The target is a UbiX family flavin prenyltransferase from Archaea.

Target sequence: MNIVVGITGASGYRLAHEVVRGLGEHEVNVHLITTKPAETIAAIEGENPERTRELAYRHYREDELEACISSSTCPMDGMVIVPCSLKSLSAITHGYCNNLIIRCAENMLRMKKPLVVMPRETPLSAQALDNMAQLVRDGAIMLPPIIEYYTRPHTIEDLNHFFVGKVLDTFAIKHNYPKWRGIR

Starting nanobody, numbered sequentially from its first residue: QVQLQESGGGLVQTGGSLRLSCKASGRTSSIYRMAWSRQAPGKQREFVASISWESGFEYYSGSVKGRFTVSRDNAKETVYLQMNDLKPEDSAVYYCAASVTRPGPVAHKYFKYWGRGTQVTVSS

Backbone model:
């Protein structure tokens, strides 16, 4: 299974790292794209993008439009954008293919392959909400990393692992990350 | 071909410490990453920790993070696992593993070579 992971310039680099790691630990070939703003956020948050890149199957620059994954004929099984900045959300919604992440996202939508978008911003404007609604109508899976407490997390890692599990569920990958099992 | 030999297993009390070693031999220049996995009776083998040979980046499972430390000595072609604050659930056979390809995930399928394992038993 080959999945594109795009990391954009919003808070939550550690969640992106855990998604890349979790997909790889479940035998997914991760095709990683990290924007320059995302690298700036990683530094601010005390994270090293090289740690994430060495866990990927392949990594690409955001301007590497000559890459195979920029083509809809390249055999990608889906995509995750984590975190998704409001800039990237708007660009995908309106078809502004200005970098490799947006190009790959457009390919997923037009080829009807799974596209998971994880926007991170609070509070949200009406324009951001409209963009999110439009992407859902276009077939994207909107998965904002909204905190949950019913799995009784004790650490930031526990919180992030819940969302890694949600990403894996989207691709029907069996896992043991925290999930709510209902009231018995 | 790479051969891996674990050592340092044994019996230890809850709250105790133990240090495992894994000596690599053979075509060791091809090693990219060394890892520790463990298997308790009736359970699947699980990832514990890894260290990338060139970069030195360390990766830990959530169950051992903060208690275990992986390290390497490239000159001795050896990787270590320092296990502190041991708990009965840490009792398992500990396996050393090596990958010989370029960067990639820490999943078990990417580790071509495995040792025979060393038993760690943590008493209550």
């Amino acid at each position: 299974m080959n999945i594109v992971v795009g990391i954009t310039g919003a808070s939550g680099y550690r969640l992106a790292h855990e998604v890349v790691r979790g997909l790889g630990e479940h035998e997914v070939n991760v095709h990683l794209i990290t924007t320059k703003p995302a690298e700036t956020i990683a530094a601010i948050e005390g994270e090293n993008p090289e740690r994430t890149r060495e866990l990927a199957y392949r990594h690409y620059r955001e301007d590497e439009l000559e890459a195979c994954i920029s083509s809809s004929t390249c055999p990608m099984d889906g995509m995750v954008i984590v975190p998704c900045s409001l800039k990237s959300l708007s660009a995908i919604t309106h078809g502004y293919c200005n970098n490799l992440i947006i190009r790959c996202a457009e390919n997923m939508l037009r080829m009807k392959k799974p596209l998971v978008v994880m926007p991170r911003e609070t509070p949200l404007s009406a324009q951001a909400l409209d963009n999110m609604a439009q992407l859902v109508r276009d077939g994207a899976i909107m998965l904002p990393p909204i905190i949950e407490y019913y799995t009784r997390p004790h650490t930031i890692e526990d919180l992030n692992h819940f969302f890694v599990g949600k990403v894996l569920d989207t691709f029907a990958i069996k896992h043991n990350y925290p999930k709510w099992r209902g009231i018995r | 071909q790479v051969q891996l030999q674990e050592s340092g297993g044994g019996l230890v009390q809850t709250g105790g410490s133990l240090r495992l070693s894994c000596k690599a031999s053979g075509r060791t220049s091809s090693i990219y990453r060394m890892a520790w996995s463990r298997q308790a009776p009736g359970k699947q083998r699980e990832f514990v920790a890894s260290i990338s040979w060139e970069s030195g980046f360390e990766y830990y499972s959530g169950s051992v993070k903060g208690r275990f430390t992986v390290s390497r000595d490239n000159a001795k072609e050896t990787v270590y696992l320092q296990m502190n604050d041991l708990k009965p659930e840490d009792s398992a056979v500990y396996y050393c593993a090596a990958s010989v390809t370029r960067p990639g995930p820490v999943a078990h399928k990417y580790f071509k070579y495995w040792g025979r394992g060393t038993q760690v038993t943590v008493s209550s």

The structures described here are modelled, and every statement about binding follows from computed interface scores rather than from experiment.

The first variant carries two neighboring replacements in CDR2, E58D/Y59W. In the starting design, which is the first reference, E58 uses its backbone to hydrogen-bond to the target's R51. Y59 does more: its side chain hydrogen-bonds to the backbone of R51 and to E54, and its ring packs against R51, E54 and L55. The variant is a poorer predicted binder, so the reference stays as it is. The model finds no reliable placement for it, leaving no new contacts to read. Tryptophan keeps an aromatic ring but lacks tyrosine's hydroxyl, which may matter here, though the pair of edits cannot be separated.

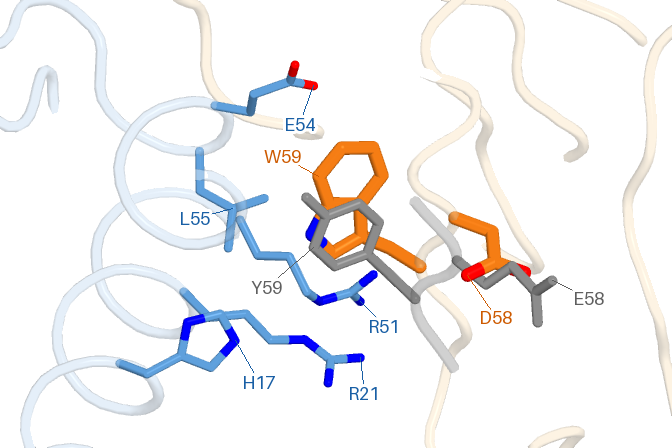
E58D/Y59W beside target residues H17, R21, R51, E54 and L55, with the old side chains in gray, the new ones in orange and the target in blue. Dashes in these pictures mark polar contacts in a single prediction; some don't hold up in repeat predictions, and the text doesn't count them.

F57V also falls in CDR2. The phenylalanine of the reference lies against E50, R51 and E54 of the target, covering the carbon portions of these charged side chains. By the model, the valine variant is much less likely to bind, and F57 is kept. Its position on the target is not predicted with any confidence. A plausible reason is size: valine is smaller and has no aromatic ring, so it can cover less of this surface.

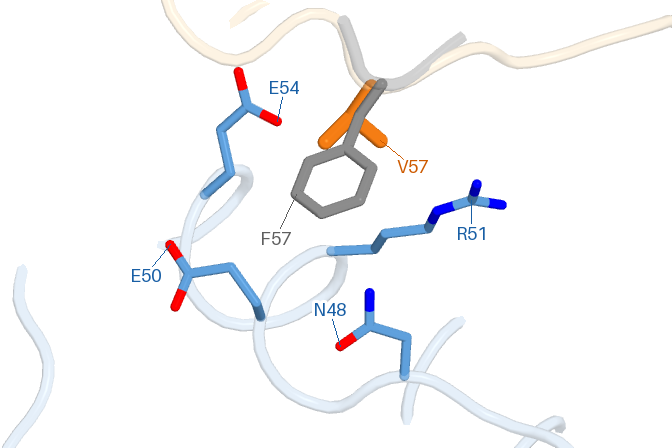
F57V, drawn with target residues N48, E50, R51 and E54.

In S55K, a small polar residue of CDR2 gives way to a long, positively charged one. S55 hydrogen-bonds to the target's E54. The model rates this variant level with the reference, and the serine remains. K55 leaves E54 and reaches E50 instead, packing on it and forming a salt bridge. Lysine's positive charge suits an acidic neighbor, and the new contact probably makes up for the lost one without adding a net benefit.

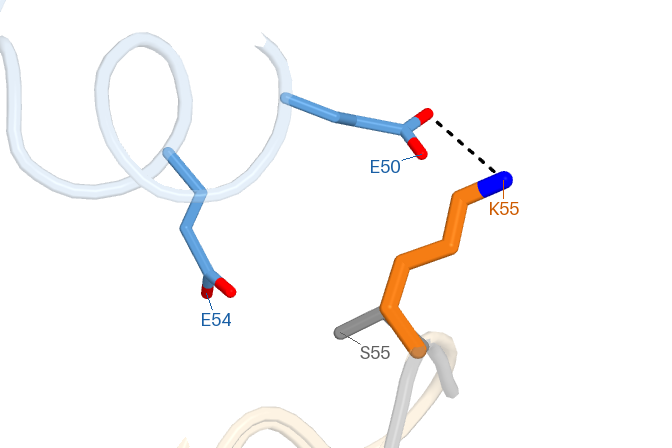
S55K, drawn with target residues E50 and E54.

G104H places an imidazole ring in CDR3 where the reference has no side chain at all. G104 and the target's E54 are joined by a hydrogen bond between their backbones. This variant is a poorer predicted binder and is not carried forward. H104 packs on G24, but the backbone bond to E54 is gone. So are three other contacts with E54: the hydrogen bond from Y32 and the packing of F57 and P103. The likely reason is bulk, since histidine needs room that glycine does not.

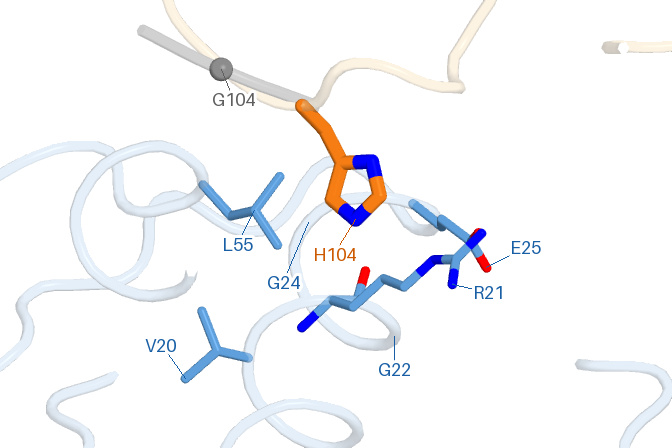
G104H, with the old binder laid onto the new pose, near target residues V20, R21, G22, G24, E25 and L55.

S52A removes a single hydroxyl group from CDR2. In the reference, S52 hydrogen-bonds to E54 of the target. Without that hydroxyl the variant is less likely to bind, by the model, and S52 stays. A52 is left with only a marginal contact to E54. Alanine's side chain cannot hydrogen-bond, which is probably what costs it here, beside a charged residue.

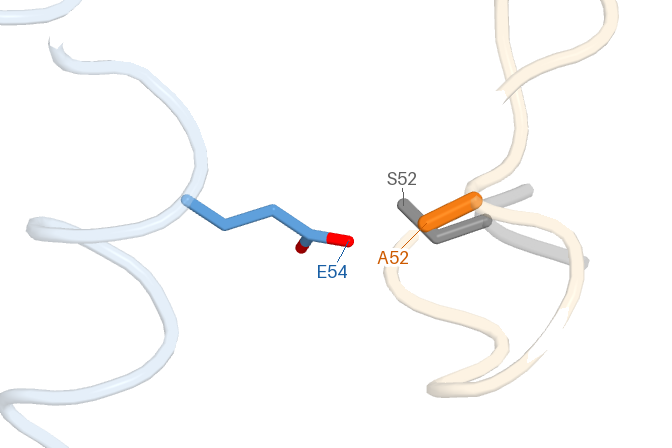
S52A, drawn with target residue E54.

With P103F, the CDR3 proline that packs on the target's E54 becomes a larger aromatic residue. The variant and the reference come out about equal as predicted binders, so P103 is retained. F103 still packs on E54 and now covers R53 as well, while the backbone of G104 gains a hydrogen bond with the backbone of A56. Against this, Y32 loses its hydrogen bond to E54. The larger ring seems to find extra surface, but the gains and the loss may roughly cancel.

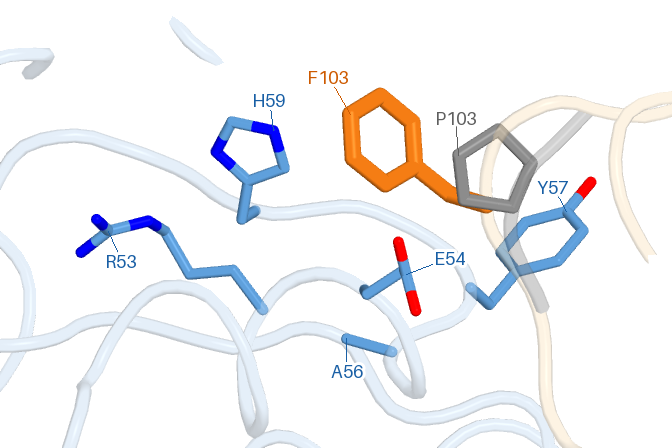
P103F, drawn with target residues R53, E54, A56, Y57 and H59.

S52D returns to the CDR2 serine that hydrogen-bonds to E54, this time putting a carboxylate in place of the hydroxyl. It is a far poorer predicted binder than the reference, which again keeps S52. No dependable pose emerges for the variant. Aspartate and glutamate are both normally negative, so repulsion between D52 and the target's E54 is the likely problem.

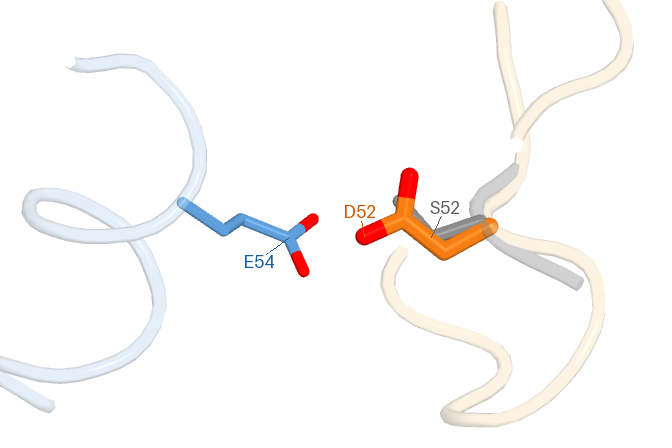
S52D, laid onto the earlier design's pose, with target residue E54.

F57K tests a charged chain at the CDR2 position where phenylalanine packs on E50, R51 and E54. Two of those three target residues are acidic. Even so, the variant is far less likely to bind, by the model, and F57 remains in the reference. The prediction does not settle on a trustworthy arrangement. Like valine, lysine lacks the flat aromatic ring, and its charge apparently does not make up for that.

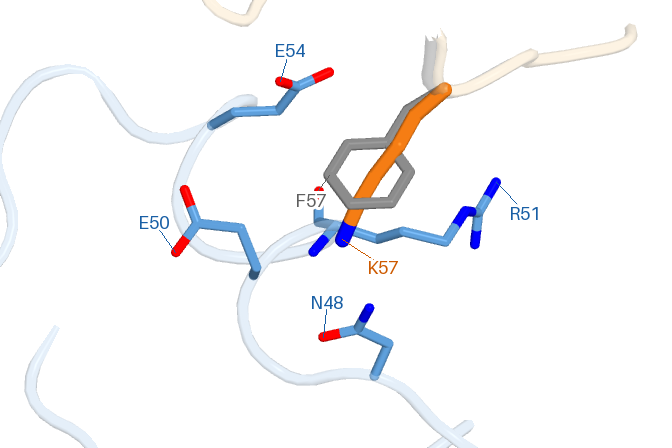
F57K, laid onto the earlier design's pose, with target residues N48, E50, R51 and E54.

The next variant joins two CDR3 replacements, V106L/K109R. In the reference, V106 packs on the target's E25 and K109 packs on E27. Together the replacements give a better predicted binder, and both are carried forward into a new reference. L106 now packs on R21 and L55. R109 packs on E27, forms a salt bridge with it, and hydrogen-bonds to its backbone and to N29. Nearby, P103 shifts its packing from E54 to Y57. Leucine's larger hydrophobic side chain and arginine's charge both fit their new neighbors, but this variant cannot show which of the two matters.

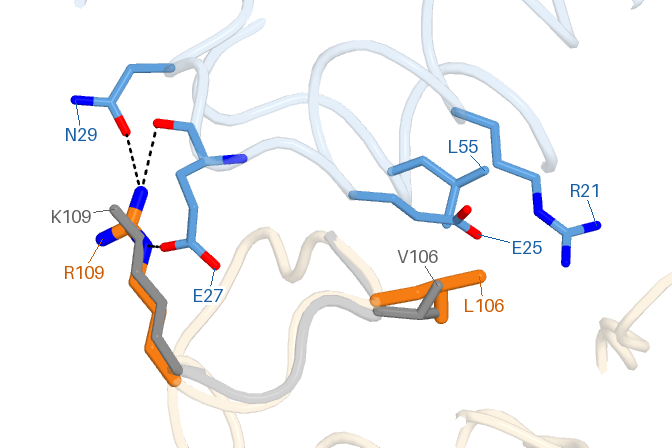
V106L/K109R, drawn with target residues R21, E25, E27, N29 and L55.

S52G/P105A trims one residue in CDR2 and another in CDR3. S52 hydrogen-bonds to E54, and P105 packs on G24. The double variant is a much poorer predicted binder than the new reference, and neither replacement is kept. G52 has only a slight contact with E54. A105 still packs on G24 and gains a backbone hydrogen bond with L55. Y59 newly packs on H17, and A107 on E27. Meanwhile F57 no longer packs on N48, the backbone of E58 loses its hydrogen bond to R51, and Y59 loses its own to E54. Losing the serine hydroxyl probably hurts, as it seems to with alanine, but the share due to P105A is unknown.

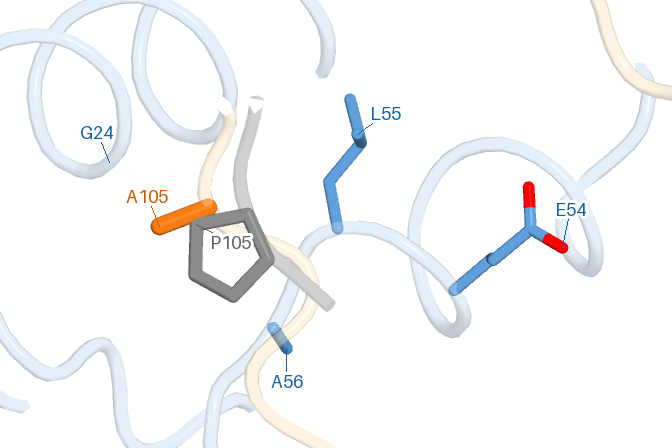
P105A, from the S52G/P105A variant, drawn with target residues G24, E54, L55 and A56.

T101N changes a CDR3 residue that makes no lasting contact with the target. The variant is more likely to bind than the reference, by the model, so N101 joins L106 and R109 in the next reference. N101 does not touch the target consistently either. The differences are in its neighbors: the side chain of R102 hydrogen-bonds to the backbone of Y57, and P103 packs on E54 again rather than on Y57. Any benefit is therefore presumably indirect, and the contacts do not show how it arises.

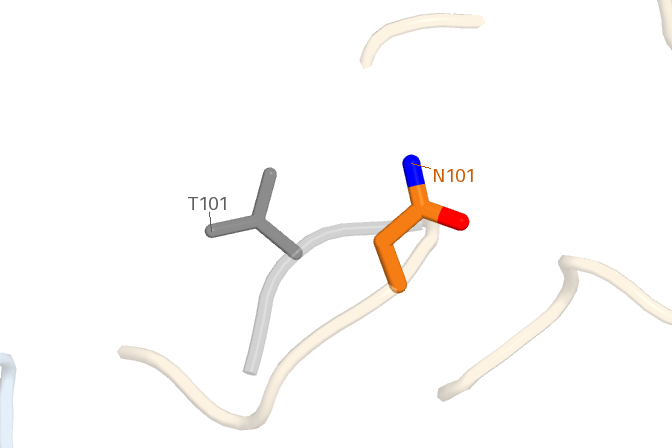
T101N, with the old binder laid onto the new pose and no target residue close enough to be drawn.

E58T swaps a charged CDR2 side chain for a smaller, neutral one. The contact at this position, a hydrogen bond to R51, comes from the binder's backbone. The variant is predicted to bind about as well as the reference, and E58 is retained. T58 makes the same backbone hydrogen bond, which suggests that the glutamate side chain contributes little.

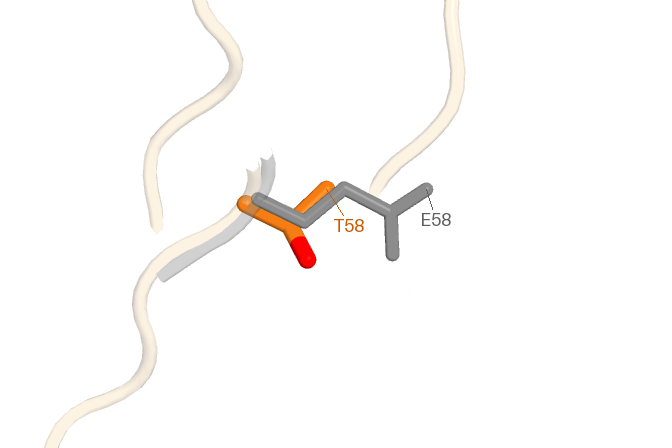
E58T, with no target residue close enough to be drawn.

Y59R revisits the CDR2 tyrosine that packs on R51, E54 and L55 and hydrogen-bonds to E54 and to the backbone of R51. Arginine makes a far poorer predicted binder, and Y59 stays. The model offers no firm pose from which to read contacts. Arginine can form hydrogen bonds and could pair with E54, but it has no aromatic ring; like tryptophan, it lacks tyrosine's combination of ring and hydroxyl.

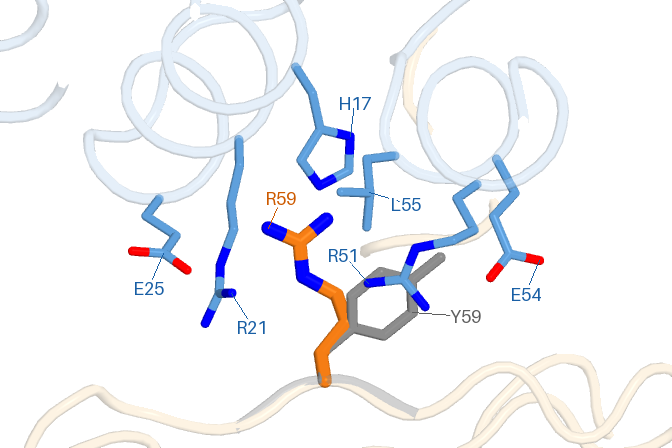
Y59R, laid onto the earlier design's pose, with target residues H17, R21, E25, R51, E54 and L55.

R109K puts back the lysine of the starting design, now alongside L106 and N101. R109 packs on E27, forms a salt bridge with it, and hydrogen-bonds to its backbone and to N29. The lysine variant is a better predicted binder and becomes the reference. K109 keeps the packing and the hydrogen bond to the backbone of E27, but not the salt bridge or the bond to N29. Nearby, P105 adds packing on A56 and Y57, and A107 on E27. These neighboring gains may outweigh what is lost at position 109 itself, though the contacts do not prove it.

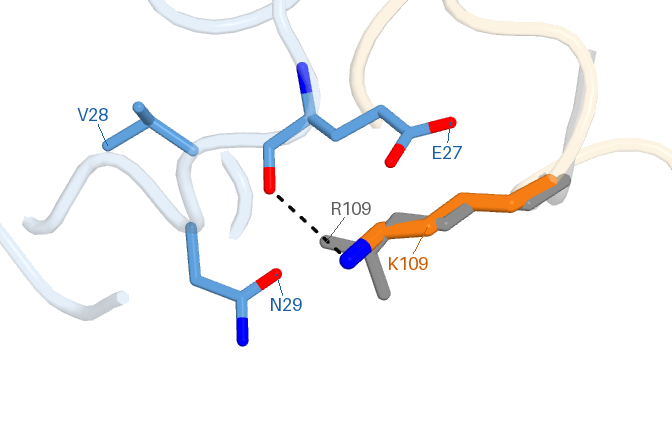
R109K, drawn with target residues E27, V28 and N29.

R33T replaces a positively charged CDR1 residue with a small neutral one. R33 forms a salt bridge with E54 and also hydrogen-bonds to that residue's backbone. The variant is much less likely to bind, by the model, and R33 is kept. No convincing placement on the target is found. Threonine has no positive charge to offer E54, and this is the probable reason.

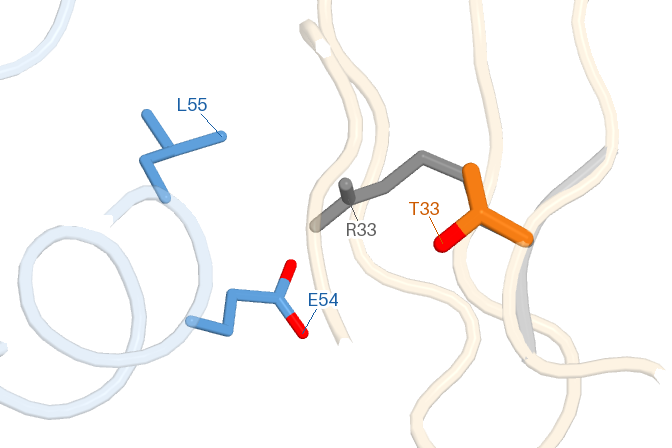
R33T, laid onto the earlier design's pose, with target residues E54 and L55.

The best design is therefore the reference carrying T101N/V106L, with lysine at position 109 as at the start. It is a far better predicted binder than the starting nanobody.

Best design: QVQLQESGGGLVQTGGSLRLSCKASGRTSSIYRMAWSRQAPGKQREFVASISWESGFEYYSGSVKGRFTVSRDNAKETVYLQMNDLKPEDSAVYYCAASVNRPGPLAHKYFKYWGRGTQVTVSS

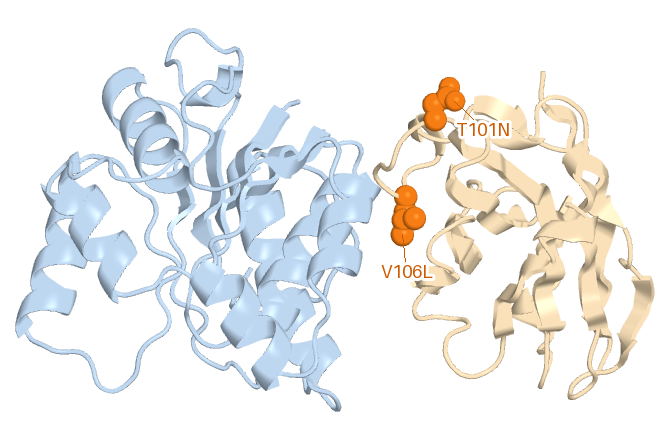
The whole complex, with the target in pale blue, the binder in pale orange and the side chains that differ from the start as orange spheres.

The predictions favor a binder built around the target's E54. They want a positive charge at R33, a small hydroxyl side chain at S52, and tyrosine at Y59, where neither tryptophan (tested together with E58D) nor arginine serves as well. At F57 they want an aromatic ring to cover E50, R51 and E54, since neither valine nor lysine replaces it. G104 is best left without a side chain, judging from histidine alone.

Other positions are more tolerant. S55 can become lysine, P103 phenylalanine and E58 threonine with little predicted change. In CDR3, leucine at 106 suits the surface of R21 and L55, although its benefit was never separated from that of K109R. Lysine at 109, beside E27, is favored over arginine once L106 and N101 are present. N101 helps without a direct contact to explain it.

What to avoid is a negative charge facing E54, the loss of the polar group at 52, and the loss of the ring at 57 or 59. The contacts of Y60 with R21, K65 with E157 and Y110 with N29 also belong to the modelled interface, but no replacement tests them, so their importance remains open.